# Fitting an antibody to the FKBP-type domain of trigger factor

A site that mixes aromatic rings with charged loops poses a double problem: a binder must cover greasy surface without stranding polar groups away from water. The target here, the FKBP-type prolyl isomerase domain of Helicobacter pylori trigger factor, offered just that mixture.

Target sequence: DDKLTIDFEGFIDNAPFEGGKAENFNLILGSKQMLEDFEKALLGMQAGEEKEFPLTFPSKYHAEHLAGKEAFFKVKLHQIQAREML

Starting antibody Fv: VH: QVQLKQSGPGLVQPSQSLSITCTVSGFSLRNYDIHWVRQSPGKGLEWLGVIGVLGTTTYNTPFTSRLSINKDNSKSQVFFKMNSLQSNDTAIYYCARMEVMRPPAFDYWGQGTLVTVSA VL: DILLTQSPVILSVSPGERVSFSCRASQSVDDDLHWYQQRTNGSPRLLIKYADVLEDGIPSRFSGSGSGTDFTLSINSVESEDIADYYCQQGEDKRYTFGAGTKLELK

Modelled complex:
Amino acid sequence: DDKLTIDFEGFIDNAPFEGGKAENFNLILGSKQMLEDFEKALLGMQAGEEKEFPLTFPSKYHAEHLAGKEAFFKVKLHQIQAREML
Amino acid sequence: QVQLKQSGPGLVQPSQSLSITCTVSGFSLRNYDIHWVRQSPGKGLEWLGVIGVLGTTTYNTPFTSRLSINKDNSKSQVFFKMNSLQSNDTAIYYCARMEVMRPPAFDYWGQGTLVTVSA
Amino acid sequence: DILLTQSPVILSVSPGERVSFSCRASQSVDDDLHWYQQRTNGSPRLLIKYADVLEDGIPSRFSGSGSGTDFTLSINSVESEDIADYYCQQGEDKRYTFGAGTKLELK
Repeated sequence: DDKLTIDFEGFIDNAPFEGGKAENFNLILGSKQMLEDFEKALLGMQAGEEKEFPLTFPSKYHAEHLAGKEAFFKVKLHQIQAREML
Repeated sequence: QVQLKQSGPGLVQPSQSLSITCTVSGFSLRNYDIHWVRQSPGKGLEWLGVIGVLGTTTYNTPFTSRLSINKDNSKSQVFFKMNSLQSNDTAIYYCARMEVMRPPAFDYWGQGTLVTVSA
Repeated sequence: DILLTQSPVILSVSPGERVSFSCRASQSVDDDLHWYQQRTNGSPRLLIKYADVLEDGIPSRFSGSGSGTDFTLSINSVESEDIADYYCQQGEDKRYTFGAGTKLELK
């Protein structure tokens, strides 16, 4: 349930792909905003850390140009915020 | 700050064309799809179509013959054009943003353009 | 197309009451069901995504539940600023559809 603020950029065949880049993107772990394997790759990261990891898109995916594609992501974690009950 | 600002005419003559420009800020059209939705008393909220990050368009079936969506990434603008308007096309027209990496919710909406087709 | 049926058409409540909005889909949409608020003269505002995930900046008095075909939006203590129309939207099918809405008003 933690909120992560990240930059990410995805690559297919060593070239960036459209729709695969964001800066200061807010991701709530467990929110289903990103693929499960994307969220799993971020587990254990500390603020300020950068990580690179592979990710294969599902064959059924709403962005058809990505469906079934093997990608590689570069992520930088800026901030981790714990969930607060208000 | 994410914003979608709409411009275009509010009163349209029958059989004329509607043009609306959606100018976005706070994000890149290279990373988000832009959808168009209209809202009318008779049919409520009705999805019209989308222009994707690659410029590919998909239109809801009833609008395929008269709807055209284009964009200019460098100007941060999306252009909506609908031909052959009739009175039942009177509605508020919205542009709305959807993420590519894991939509399909419309997280930010334009302010809407009220379009009235005179009798 | 996937039909979304919202009920009731109108909810009339007193401030501080708990209210629930129903949205039923004509076929399973898994958790791909989203809720919007629209105040008079305003644009739709995303409240809840994926059935139960609160959008950033939305008050914690709002919550969502459900999966498959039956979904609920709840406000645990209605405030005057919550007077609006509420819509559900499914994203399971690429021909996105919306419910007809439920109007929330104060007695």

All structures and binding changes below were computed, and none was measured. Numbering runs sequentially along each chain, not by an antibody scheme. A script made each design by changing the current lead, against which it was then compared.

## Design 1: heavy P104A

Heavy P104A was predicted to stabilize the complex and became the current lead. The starting antibody had no reliable placement, and the new alanine in CDR-H3 made no lasting target contact. Removing proline's backbone restraint may have let the loop settle differently.

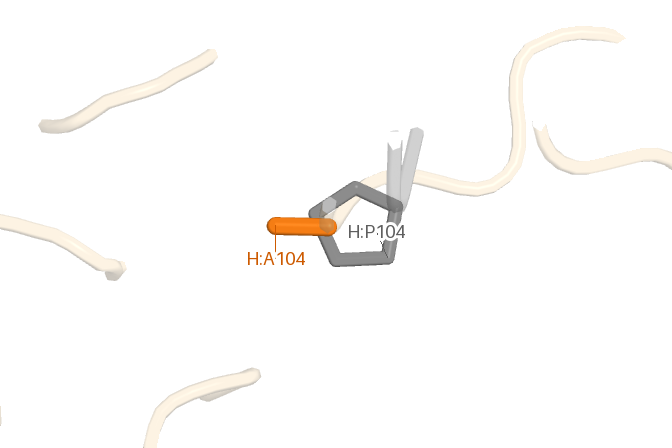
Heavy P104A, with the old side chain gray and the new one orange; target residues, blue in other close-ups, are too distant to appear. The close-ups each come from a single predicted structure, whose polar contacts are dashed; some don't hold up in repeat predictions, and the text doesn't count them.

## Design 2: heavy F106I, light D32F

Predicted affinity went down with heavy F106I and light D32F, and both were dropped. Neither original residue, in CDR-H3 and CDR-L1 respectively, had steadily touched the target, yet the antibody could no longer be placed reliably. The contacts did not explain why.

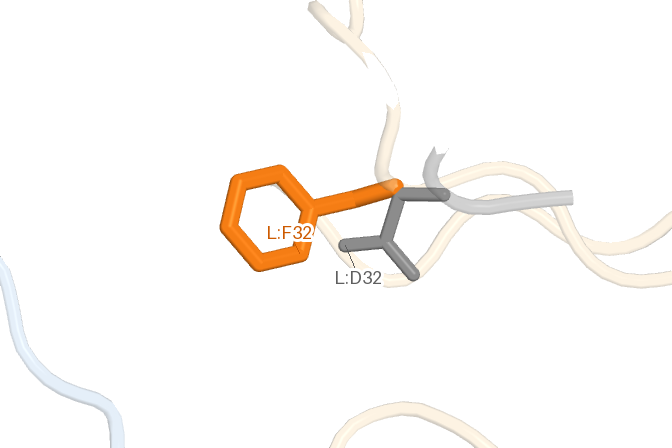
Light D32F, with no target residue near enough to draw.

## Design 3: heavy R102L, light Y96P

Once heavy R102L and light Y96P were in the sequence, expected affinity was lower, so the current lead stood. Heavy Arg102 had rested against target Phe25 and Gln33 and hydrogen-bonded to the Asn26 backbone, while light Tyr96 only grazed target His62. The binding geometry became uncertain, perhaps through losing arginine's contacts or distorting CDR-L3 with proline.

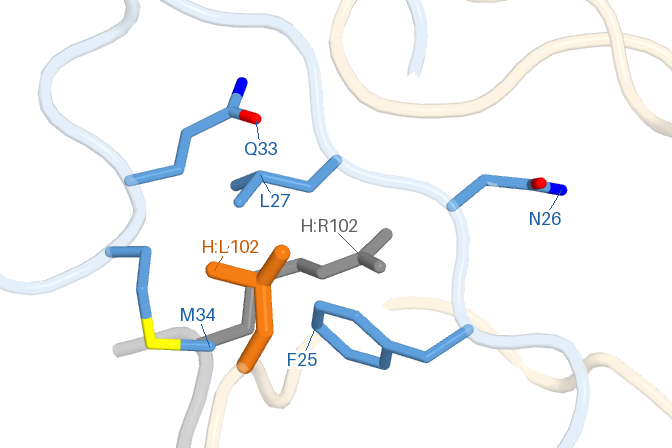
Heavy R102L beside target Phe25, Asn26 and Gln33.

## Design 4: heavy E99F, light D30E

Heavy E99F with light D30E stabilized the modelled complex, and both were kept. In CDR-H3, Glu99 had merely brushed target Phe25 and His62, whereas phenylalanine packed against Phe25 and Met34. A ring plausibly suited those nonpolar neighbours better than a carboxylate. Light position 30 made no steady contact either way, though its share was not isolated.

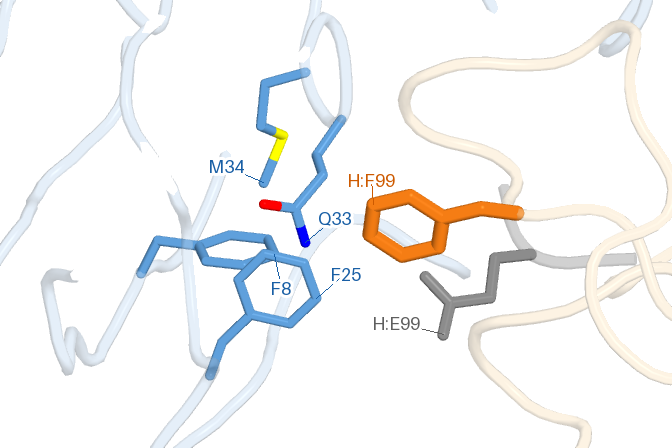
Heavy E99F with target Phe8, Phe25 and Met34.

## Design 5: heavy G52D, heavy T58K

Computed affinity rose with heavy G52D and T58K, giving a new lead. These CDR-H2 positions, previously without steady contacts, now just reached target His65 and Glu64, respectively. Light Asp32 and the light Gly91 backbone also gained hydrogen bonds to target His62, so the benefit may have been indirect.

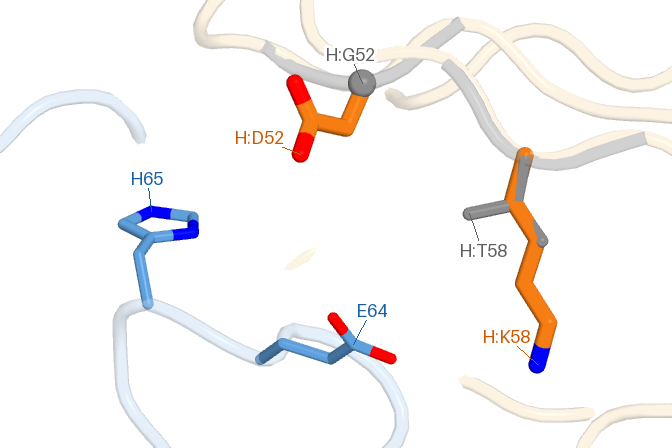
Heavy G52D and T58K near target Glu64 and His65.

## Design 6: heavy V53I, heavy R102Q

With heavy V53I and R102Q in place, predicted affinity was lower, and neither was kept. Heavy Ile53 retained valine's contact with target Glu18 and added His65. Heavy Gln102 preserved packing on target Gln33, Met34 and Leu35 while removing a positive charge near Lys32. These seemingly helpful contacts left the loss unexplained.

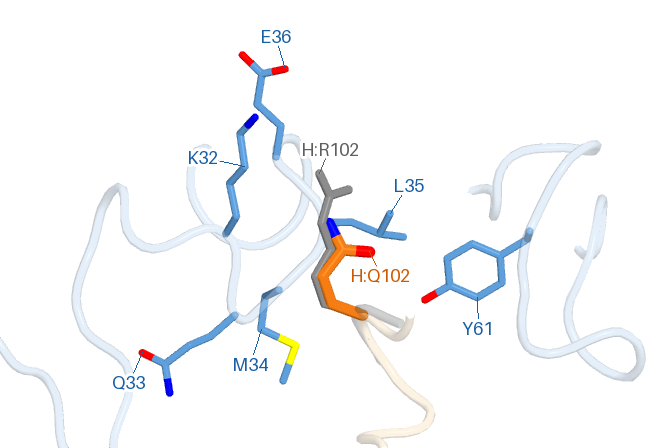
Heavy R102Q among target Lys32, Gln33, Met34 and Leu35.

## Design 7: light Y50N

Light Y50N was predicted to destabilize the complex and was discarded. Both side chains lay against target Lys32 from CDR-L2, but tyrosine's broad ring probably covered the lysine better. Elsewhere, heavy Arg102 lost its packing on target Gln33, and heavy Pro103 came off target Tyr61.

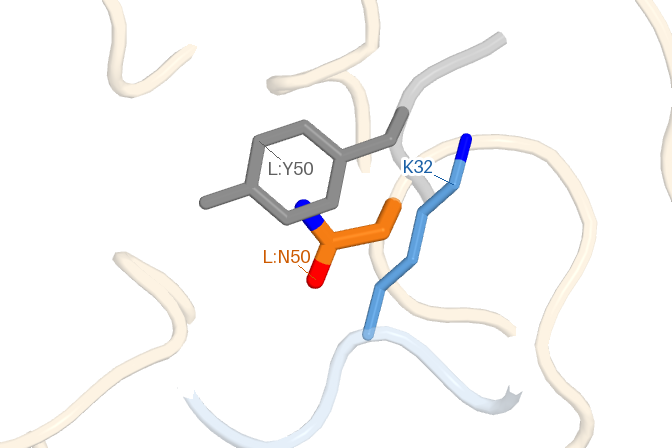
Light Y50N beside target Lys32.

## Design 8: heavy R30T, light E92D

Predicted affinity stayed roughly flat with heavy R30T and light E92D, leaving the current lead in place. In CDR-H1, threonine lost arginine's packing on target Glu18 but kept the backbone hydrogen bond to Gly19. In CDR-L3, the shorter acid still formed a salt bridge with target Lys60.

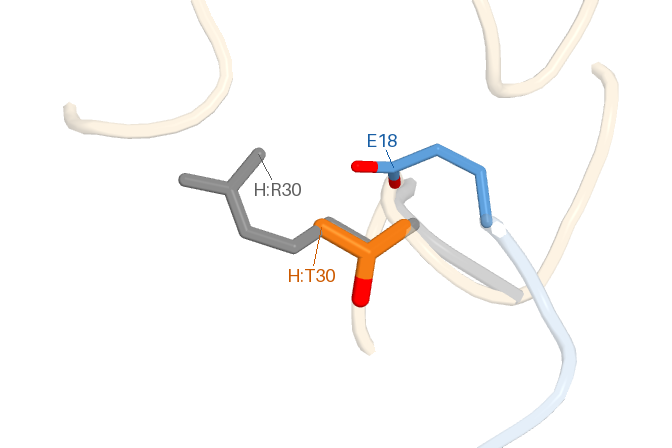
Heavy R30T next to target Glu18.

## Design 9: heavy F99I, light V53L

Once heavy F99I and light V53L were introduced, expected affinity was far lower, and both were rejected. The antibody shifted on the target. Heavy position 99 kept target Phe25 but traded Met34 for Phe8, while light position 53, in CDR-L2, moved from target Ser31 and Lys32 to Lys3, Leu27 and Ile28. Both replacements were hydrophobic, suggesting that shape mattered too.

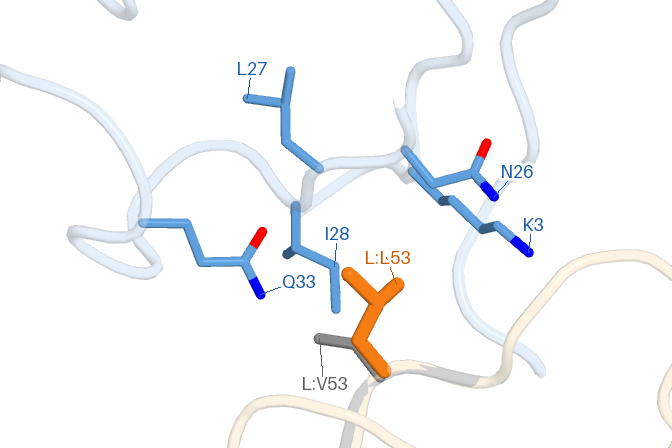
Light V53L, with the old binder laid onto the new pose, near target Lys3, Leu27 and Ile28.

## Design 10: heavy A105V, light R95P

Heavy A105V with light R95P greatly stabilized the modelled complex and became the current lead. Neither position steadily touched the target before or after, so the pair may have reshaped CDR-H3 and CDR-L3. Heavy Met101 exchanged a backbone hydrogen bond to target Tyr61 for one to Leu35. Heavy Lys58 gained a salt bridge with target Glu64, and heavy Arg102's charge no longer crowded target Lys32.

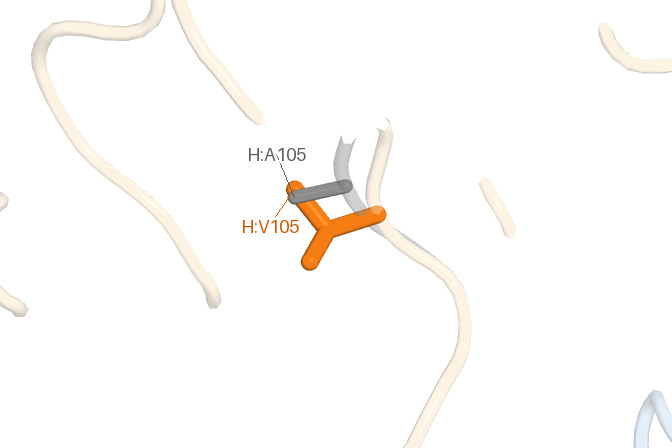
Heavy A105V, with no target residue within drawing range.

## Design 11: heavy R30H, heavy R102N

Computed affinity fell with heavy R30H and R102N, so neither advanced. Histidine replaced a salt bridge to target Glu18 with a hydrogen bond and packing. Asparagine gained hydrogen bonds to the target backbone at Lys32 and Gln33 but lost Met34. Either trade could have been costly.

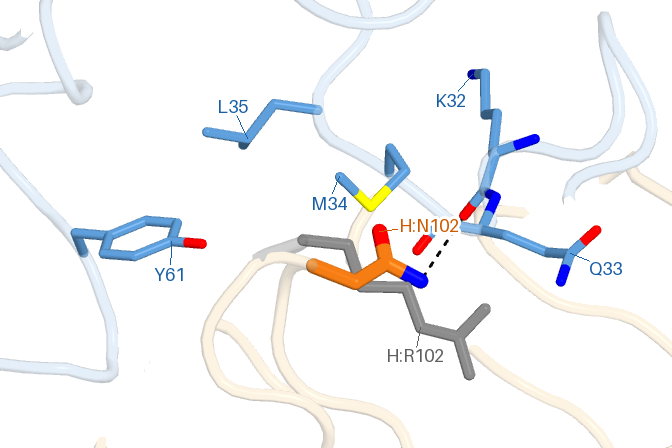
Heavy R102N with target Lys32, Gln33 and Met34.

## Design 12: heavy F99L, heavy M101V

With heavy F99L and M101V present, predicted affinity was far lower, and the current lead held. Heavy Met101 had reached among target Phe8, Met34, Phe38, Phe57 and Phe73. Valine kept only Phe8 and Met34 and lost the backbone bond to target Leu35, while leucine traded target Met34 for Phe8. Short, branched valine probably underfilled the pocket, although losing the ring may also have hurt.

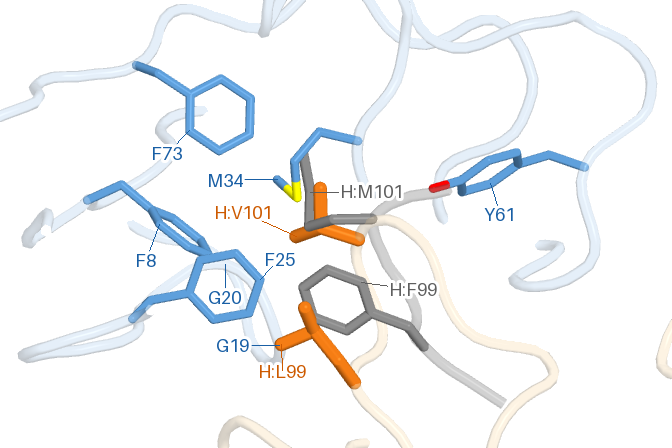
Heavy M101V and F99L amid target Phe8, Phe25, Met34 and Phe73.

## Design 13: heavy Y32F, heavy L54V

Heavy Y32F and L54V were predicted to destabilize the complex and were set aside. In CDR-H1, position 32 lost a glancing contact with target Phe25. In CDR-H2, valine kept target Glu18 but no longer reached His65, suggesting thinner coverage of the site.

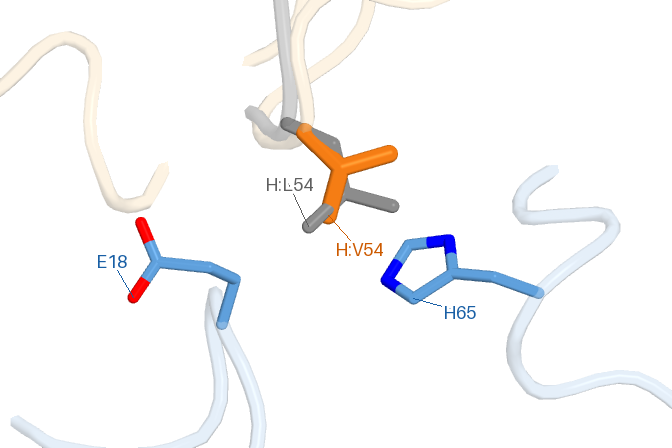
Heavy L54V near target Glu18 and His65.

## Design 14: heavy M98I, R102T and F106I, light G91S

Predicted affinity went up with heavy M98I, R102T and F106I plus light G91S, and all were kept. Heavy Thr102 gave up target Gln33 but retained Met34 and the backbone hydrogen bonds to Tyr61 and His62. Heavy Ile98 only skimmed target His62, where methionine had packed, and the other two positions stayed without steady contacts. Heavy Lys58 even lost its salt bridge, so the contacts did not account for the gain.

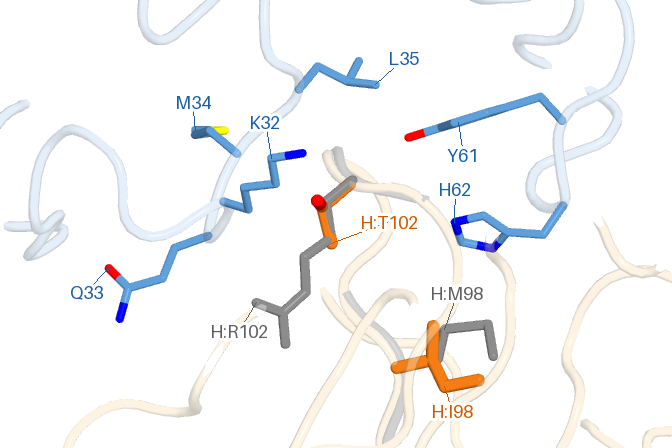
Heavy R102T and M98I with target Gln33, Met34, Tyr61 and His62.

## Design 15: heavy A104Y, light E92D

Once heavy A104Y and light E92D were added, expected affinity was far lower, and both were dropped. Alanine had packed against target His62; tyrosine added Tyr61 and hydrogen bonds to the target backbone from Lys60 to His62. Light Asp92 kept the Lys60 salt bridge. However, heavy Thr102 lost target Met34 and Tyr61, and light Asp56 lost its salt bridge with target Arg83. The bulky ring may have displaced its neighbours, though it was never tested alone.

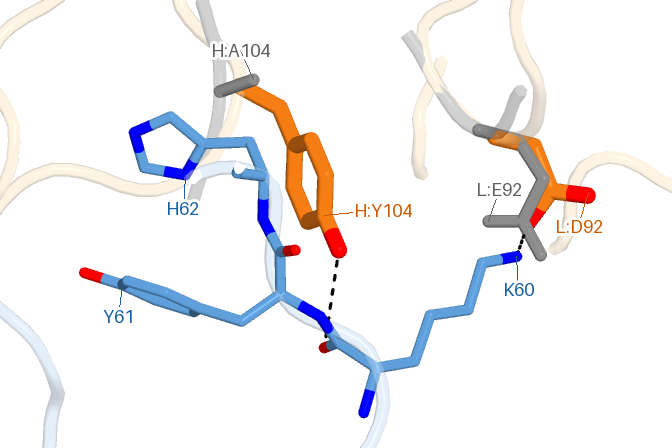
Heavy A104Y and light E92D beside target Lys60, Tyr61 and His62.

## What the predictions favored

Design 14 was the overall best, with a confidently modelled interface and far better predicted binding than the start.

Final sequence: VH: QVQLKQSGPGLVQPSQSLSITCTVSGFSLRNYDIHWVRQSPGKGLEWLGVIDVLGTTKYNTPFTSRLSINKDNSKSQVFFKMNSLQSNDTAIYYCARIFVMTPAVIDYWGQGTLVTVSA VL: DILLTQSPVILSVSPGERVSFSCRASQSVEDDLHWYQQRTNGSPRLLIKYADVLEDGIPSRFSGSGSGTDFTLSINSVESEDIADYYCQQSEDKPYTFGAGTKLELK

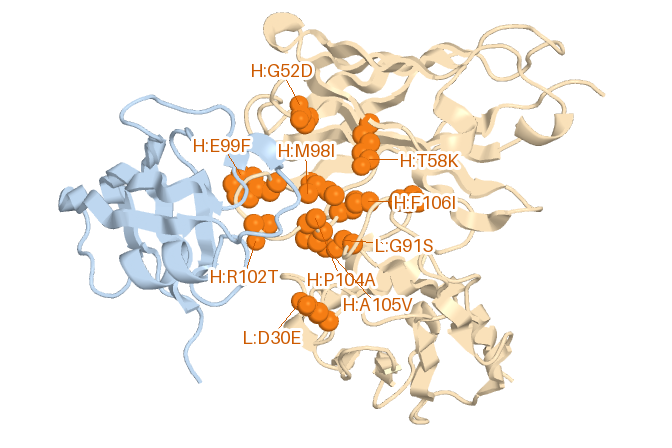
The final complex, with the target pale blue, the binder pale orange and side chains that differ from the start as orange spheres.

The predictions favored an interface centred on CDR-H3: an aromatic ring at heavy 99 against target Phe25 and Met34, a long, flexible methionine at heavy 101 in the phenylalanine pocket, and a small residue at heavy 104. Backbone hydrogen bonds tied this loop to target Leu35, Tyr61 and His62. Around it, heavy Leu54 covered target Glu18 and His65, light Tyr50 and Val53 met target Lys32, and acids at light 56, 92 and 93 paired with target Arg83 or Lys60. Heavy Val105 and light Pro95 helped as a pair without steady contact.

The predictions disfavored replacing light Tyr50 with asparagine. They also argued against aliphatic residues at heavy 99, shortening heavy 101 and enlarging heavy 104, although each of those lessons came from paired changes.